# Fitting a minibinder to a methionine sulfoxide reductase

How can a small helical protein grip a surface that mixes aromatic rings, charged side chains and exposed backbone? Nonpolar groups favor burial, while polar groups need new partners for the water they give up. This is the problem posed by a loop-rich site on peptide-methionine (R)-S-oxide reductase from an unclassified Pseudoalteromonas.

The target sequence is: MKTCWTKHLTQEQKAVCEHGGTEYPHTGEYNNHFEKGVYACICCKLPLFDGDSKFKTGCGWPAFVKPFDNAVKYLVDETHGMKRTEVRCNKCDSHLGHVFDDGPTEEGTRYCINSICLSFDNYN

The starting binder, 81 residues long, is: DEAAIEAIVRRALGHETMRAMREDYERARREGGILQRSPELEEAFRRAFEEARRELRRAGIRLSEEELQRRLSRRFSRFYI

The two are predicted to dock like this:
Amino acid sequence: MKTCWTKHLTQEQKAVCEHGGTEYPHTGEYNNHFEKGVYACICCKLPLFDGDSKFKTGCGWPAFVKPFDNAVKYLVDETHGMKRTEVRCNKCDSHLGHVFDDGPTEEGTRYCINSICLSFDNYN
Amino acid sequence: DEAAIEAIVRRALGHETMRAMREDYERARREGGILQRSPELEEAFRRAFEEARRELRRAGIRLSEEELQRRLSRRFSRFYI
Repeated sequence: MKTCWTKHLTQEQKAVCEHGGTEYPHTGEYNNHFEKGVYACICCKLPLFDGDSKFKTGCGWPAFVKPFDNAVKYLVDETHGMKRTEVRCNKCDSHLGHVFDDGPTEEGTRYCINSICLSFDNYN
Repeated sequence: DEAAIEAIVRRALGHETMRAMREDYERARREGGILQRSPELEEAFRRAFEEARRELRRAGIRLSEEELQRRLSRRFSRFYI
């Protein structure tokens, strides 16, 4: 990630967005947040997820069924017997979270996203 | 076979994996609330993978390594993303 995207971030935001850490479960601002609007990248403000894509889980992190078209990119992480698909912001390369194939809708996807990587605007 | 696979995956993510995860959680609590995956947790997951493979063979169930990795990771995501 370029420094211009991270210079305004808190230490905790950098730990997740820049360095790939995981937000402690059940602590994120948007974990229990279900309003109409848009979740954008905290680093570069690119719109990432529609609020209507968000669904409730018991997992401790925001969950979405799909991003906006071309909002995210994917990297395969095959370390130490794990295989996960990492989700990053397509504009600034911020770490966001992971996507899984056990989603509740026809899309079948569950994007588990760190709340600390997001900002929200209800565009009323 | 699906129920048997699910049971094998659940058992493989047993006490060793959960203990290593708990240690990561305790460290994060002390150091600012961000989880960083430890070498101990990564090794525990590797051992869980090998144990699940062994159980699948014992049960006569064929599952690719890629699919097993996906199922273990998906199950683990309930506790650590």

All structures and binding effects here come from computation, and none is a laboratory measurement.

At the start, the binder's second helix and the following loop lie against the target around Thr22 and Tyr24. Its third and fourth helices meet the target's stretch from His80 to Arg84, and its last residue reaches the target's Trp61. Each mutant is made from, and compared with, the running best, initially this starting design.

## The binder's tail and central loop

What happens with arginine in place of Phe76 and proline in place of Ile81? Predicted affinity is about the same, so the running best stands. Arg76 rests more fully on the target's Met82 but approaches the like charge of its Arg84. Pro81 keeps the target's Trp61, trades Cys112 for Thr22, and loses backbone hydrogen bonds to Arg84 and His98. Gains and losses may cancel.

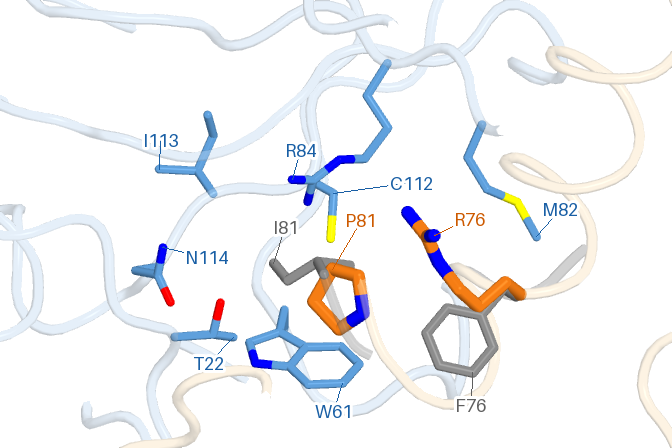
Proline in place of Ile81 and arginine in place of Phe76, with old side chains gray, new ones orange, and target residues including Thr22, Trp61, Met82 and Arg84 blue. Only one of the repeated predictions is pictured each time, with dashes for its possible hydrogen bonds; only those that persist from model to model count as bonds in the text.

How does the binder fare with alanine in place of Gly33 and lysine in place of Arg70? The predicted effect is negative. Lys70 preserves the salt bridge to the target's Asp101, whereas Ala33 only grazes the target's Tyr24, losing glycine's backbone hydrogen bond. That loss may contribute, but the two substitutions cannot be separated.

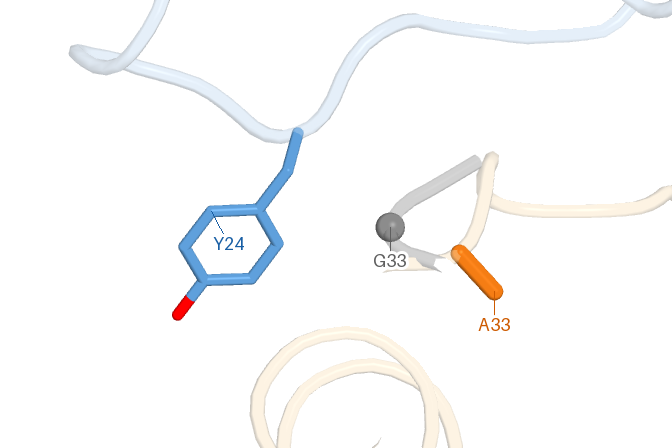
Alanine in place of Gly33, beside the target's Tyr24.

What about histidine in place of Glu42, together with tryptophan in place of Ser73? Predicted affinity is far lower, and the binder cannot be placed reliably. Glu42 normally hydrogen-bonds to the target's His80, while Ser73 bonds to the backbone of the target's Lys83 and lies against its Arg84. Disturbing either site could be responsible.

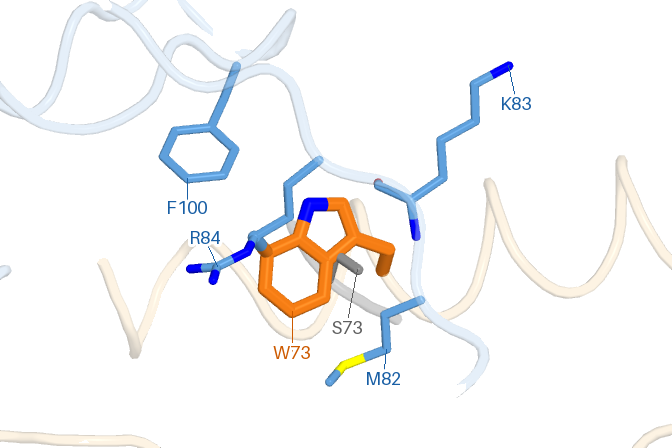
Tryptophan in place of Ser73, with the target's Met82, Lys83, Arg84 and Phe100.

What does glutamine in place of Leu35 do? It has a strongly negative predicted effect, leaving the bound arrangement uncertain. Leu35 both rests on the target's Thr22 and pairs with it backbone to backbone. Glutamine offers the same backbone groups, so leucine's nonpolar side chain probably helps hold this loop in position.

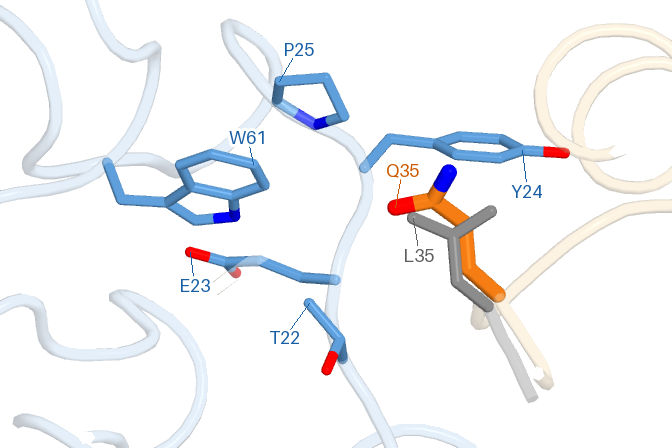
Glutamine in place of Leu35, near the target's Thr22, Tyr24 and Trp61.

## The helical faces and the end of the chain

Suppose we put threonine in place of Phe45 and phenylalanine in place of Ser73: what follows? Predicted affinity is much lower, and no convincing complex emerges. The mutant gives up both the ring covering the target's Gly81 and Met82 and the hydroxyl available to its Lys83 backbone. A large ring at binder position 73 has again accompanied a steep loss, suggesting crowding, though neither mutant isolates it.

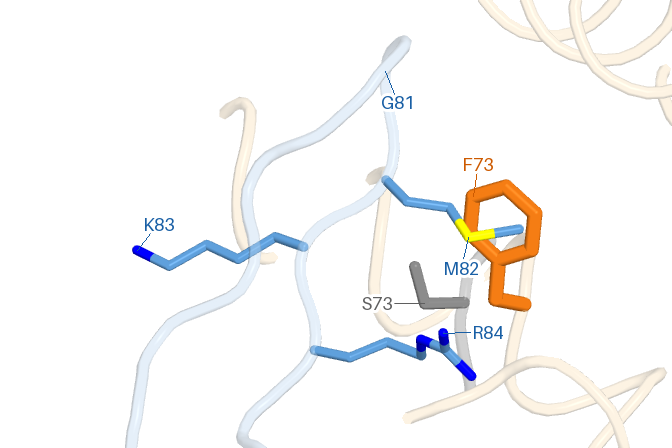
Phenylalanine in place of Ser73, laid onto the earlier design's pose beside the target's Gly81, Met82, Lys83 and Arg84.

Where do tyrosine in place of Phe79 and threonine in place of Ile81 lead? To lower predicted affinity. Either ring at position 79 only brushes the target's Trp61. Thr81 keeps contact with the target's Trp61 and Cys112, and hydrogen-bonds to Thr22 and Cys112 instead of Arg84 and His98. A smaller, more polar residue may suit these neighbors less well, although Tyr79 could also contribute.

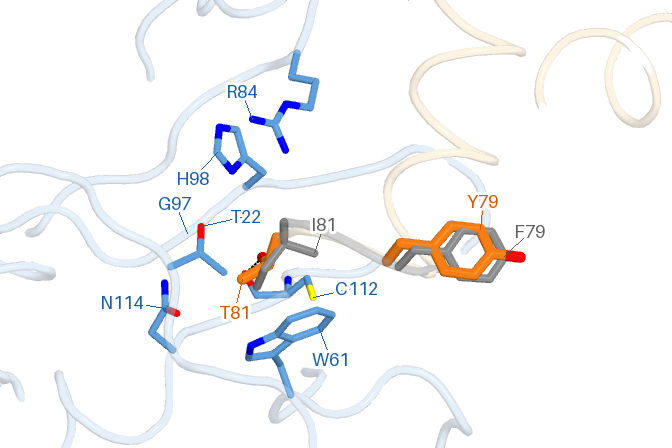
Threonine in place of Ile81 and tyrosine in place of Phe79, with the target's Thr22, Trp61, His98 and Cys112.

What comes of glycine in place of Ala28 and tyrosine in place of Phe76? The predicted effect is sharply negative, with no dependable placement on the target. In the running best, Ala28 sits against the target's Tyr24, and Phe76 hardly reaches its Met82. Glycine removes a methyl group and tends to loosen helices, a plausible cause, though the added hydroxyl at 76 may matter too.

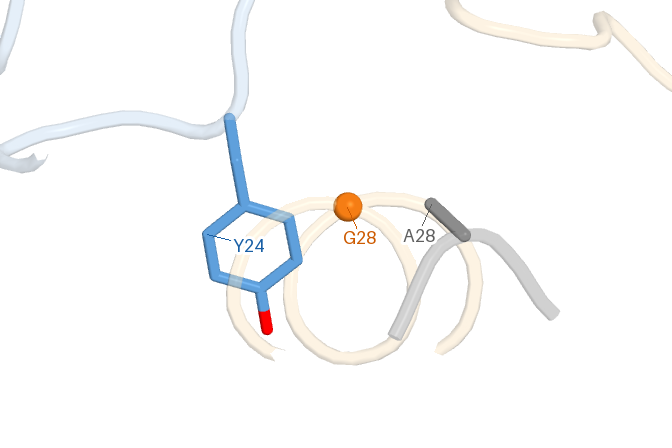
Glycine in place of Ala28, overlaid on the earlier design's pose next to the target's Tyr24.

And leucine in place of Ala28, alone? Predicted affinity is again far lower, and the binding geometry is unresolved. Leucine is nonpolar and forms helices readily, so size is the likely difficulty: the space beside the target's Tyr24 seems to fit a methyl group and little more.

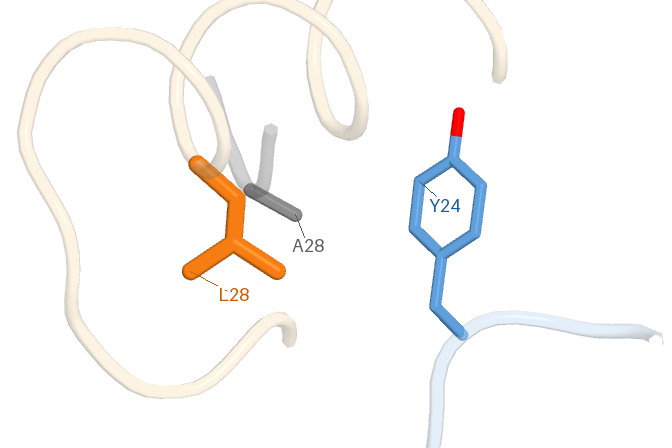
Leucine in place of Ala28, laid onto the earlier design's pose by the target's Tyr24.

What is the effect of arginine in place of Gln69 and leucine in place of Ile81? Predicted affinity is far higher, and both substitutions enter the running best. Arg69 touches less of the target's Gly81 to Lys83 stretch than glutamine does, but hydrogen-bonds to the backbone of Gly81. Leu81 keeps the target's Trp61 and Cys112 and adds packing against His98 and Phe100, while its backbone bonding moves from Arg84 and His98 to Thr22. Nearby, the binder's Ser77 switches its hydrogen bond from the target's Arg110 to Arg84.

Leucine branches farther from the backbone than isoleucine, which may let it settle among these rings. Either substitution, or both, could supply the gain.

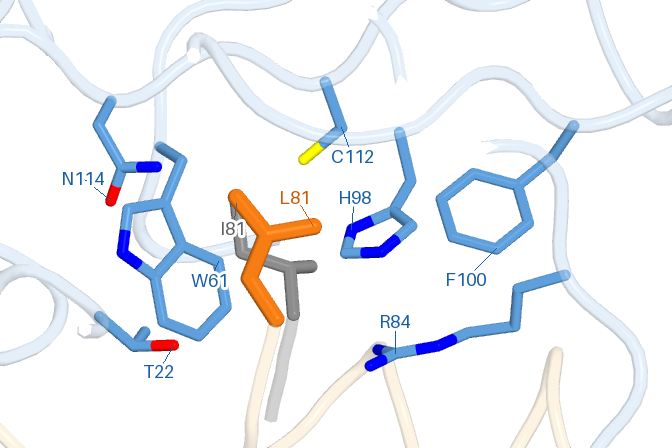
Leucine in place of Ile81, among the target's Thr22, Trp61, His98, Phe100 and Cys112.

## Around the target's Lys83

How does this running best respond to tryptophan in place of Ser73, with nothing else changed? The predicted effect is strongly negative, and no trustworthy bound structure results. This time the substitution is isolated. Serine lies close enough to hydrogen-bond to the backbone of the target's Lys83, so a bulky ring probably cannot fit, consistent with both earlier mutants at this position.

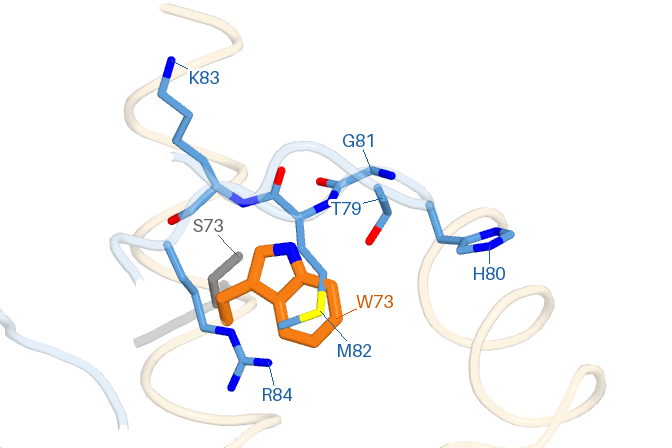
Tryptophan in place of Ser73, set onto the earlier design's pose against target residues Thr79 through Arg84.

What of isoleucine in place of Glu66? Much lower affinity is predicted, and the binder's position becomes uncertain. Glu66 forms a salt bridge with the target's Lys83, which isoleucine cannot do. Losing that charge pair is a likely cause, though a beta-branched residue might also disturb the helix.

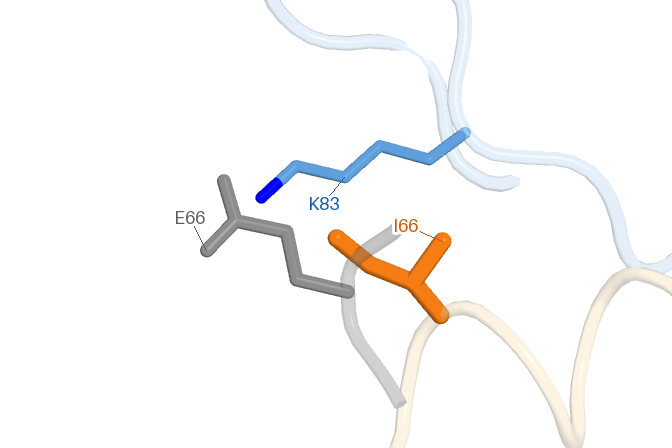
Isoleucine in place of Glu66, beside the target's Lys83.

## The central loop, tail and second helix

What changes with methionine in place of Ile34? Predicted affinity is lower. Methionine keeps the target's Glu12, Ala15 and Val16, and exchanges Gly21 for Thr22 and Glu23. Among other shifts, the binder's Arg29 and Gly33 lose their contacts with the target's Tyr24. The more flexible side chain may brace the loop less well.

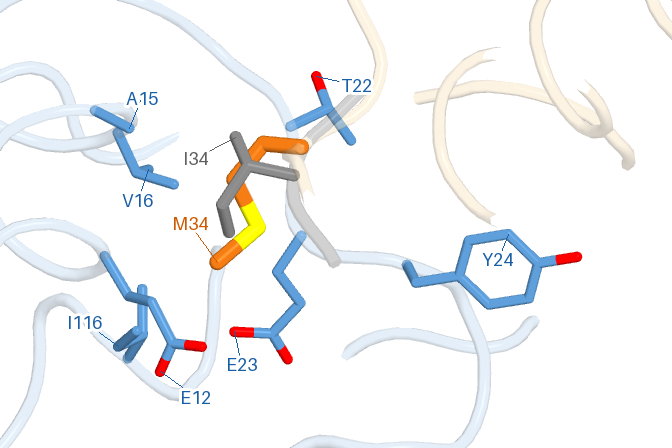
Methionine in place of Ile34, with the target's Glu12, Ala15, Val16, Thr22 and Glu23.

How about serine in place of Gly33 and tyrosine in place of Leu81? Together they have a large negative predicted effect. Tyr81 hydrogen-bonds to the target's His98, Cys112 and Asn114, but lacks leucine's contact with Phe100. In the binder's loop, Ser33 lets go of the target, Ile34 leaves the target's Glu12 and Val16, and Leu35 stops resting on its Thr22. The new bonds apparently cannot offset these losses, which either substitution might cause.

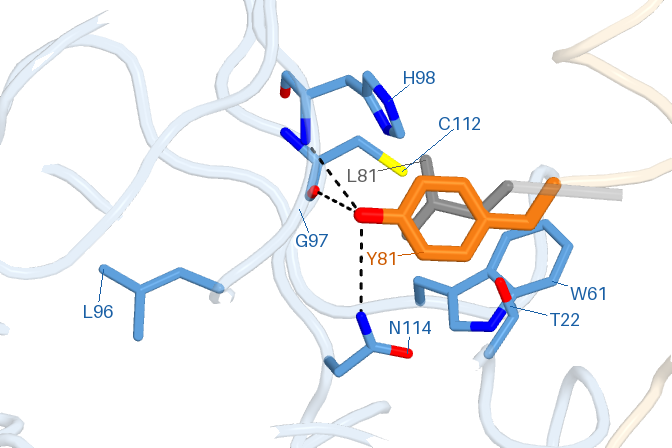
Tyrosine in place of Leu81, among the target's Trp61, His98, Cys112 and Asn114.

What does arginine in place of the binder's Glu23 bring? The predicted effect is positive, and this mutant becomes the running best. Neither side chain at this position in the second helix touches the target consistently, so contacts do not explain the gain. Overall charge or helix stability might.

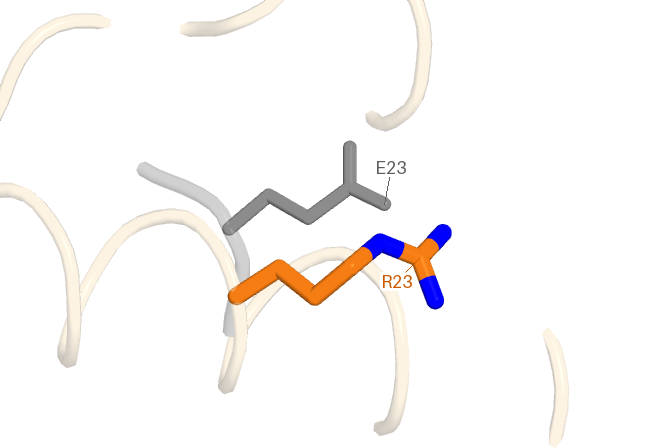
Arginine in place of the binder's Glu23, with no target residue near enough to draw.

## Across the helices and central loop

What results from isoleucine in place of Arg69 and tyrosine in place of Ser77? Predicted affinity is far lower, with no reliable docking arrangement. Isoleucine cannot reproduce arginine's hydrogen bond to the target's Gly81 backbone. Tyrosine may crowd the spot where Ser77 bonds to the target's Arg84 and touches its Phe100. Their separate effects are unknown.

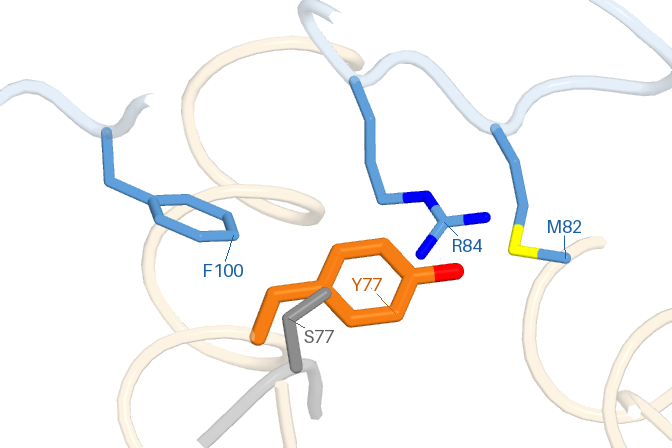
Tyrosine in place of Ser77, near the target's Met82, Arg84 and Phe100.

How does glutamate in place of Gly33 compare? Predicted affinity is essentially unchanged, and the substitution is not carried forward. The backbone hydrogen bond to the target's Tyr24 survives, so glycine itself appears dispensable. The alanine and serine mutants lose this bond, but each also carries another substitution.

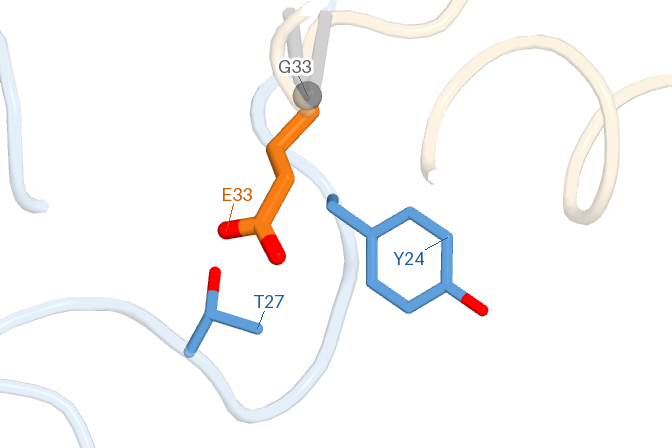
Glutamate in place of Gly33, with the target's Tyr24 and Thr27.

What happens with aspartate in place of Phe45? The predicted effect is strongly negative. Asp45 still touches the target's Met82 but no longer its Gly81. Despite some new contacts elsewhere, the binder's Leu35, Ser77 and Arg78 lose interactions with the target's Tyr24, Arg84 and Asp102, respectively. A short, charged side chain probably covers this patch poorly and lets the binder shift.

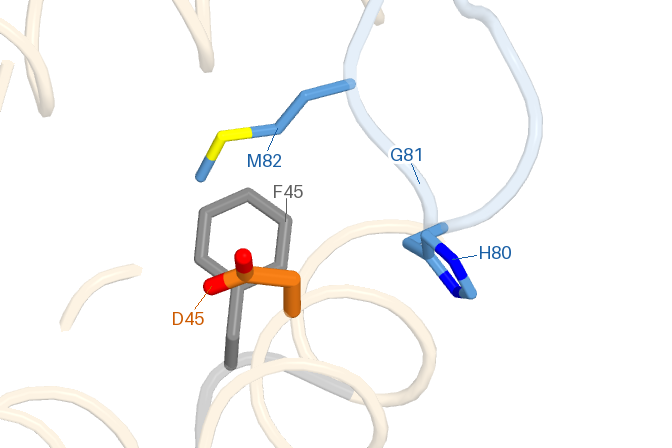
Aspartate in place of Phe45, beside the target's His80, Gly81 and Met82.

## The whole interface

The overall best design carries arginine in place of Glu23, arginine in place of Gln69 and leucine in place of Ile81. Its predicted affinity is far higher than the starting design's, and its interface is modelled with confidence.

Its sequence is: DEAAIEAIVRRALGHETMRAMRRDYERARREGGILQRSPELEEAFRRAFEEARRELRRAGIRLSEEELRRRLSRRFSRFYL

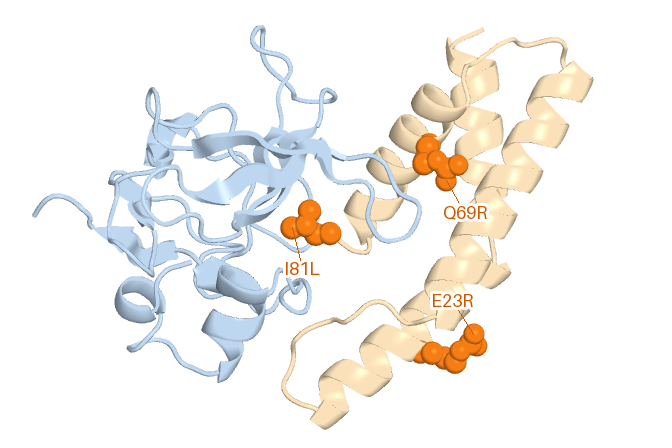
The whole final complex, with the target pale blue, the binder pale orange, and side chains that differ from the start as orange spheres.

What, then, does this target want from a binder? The predictions favor nonpolar side chains of particular shapes: Ile34 against the target's Ala15 and Val16, Leu35 on its Thr22 and Tyr24, and Phe45 over its Gly81 and Met82. They also favor, as a pair, Leu81 among the target's Trp61, His98 and Phe100, and Arg69 bonded to its Gly81 backbone.

Where the proteins come close, small binder residues are preferred: Ala28, Ser73 and, less certainly, Ser77. The predictions also support an acidic residue at 66 facing the target's Lys83, a backbone at 33 that can pair with its Tyr24, and arginine at 23, away from direct contact. They disfavor bulk at binder positions 28 and 73, polar replacements at 35 and 45, and methionine at 34. Extra hydrogen bonds at the tail, as the threonine and tyrosine mutants show, do not guarantee higher predicted affinity.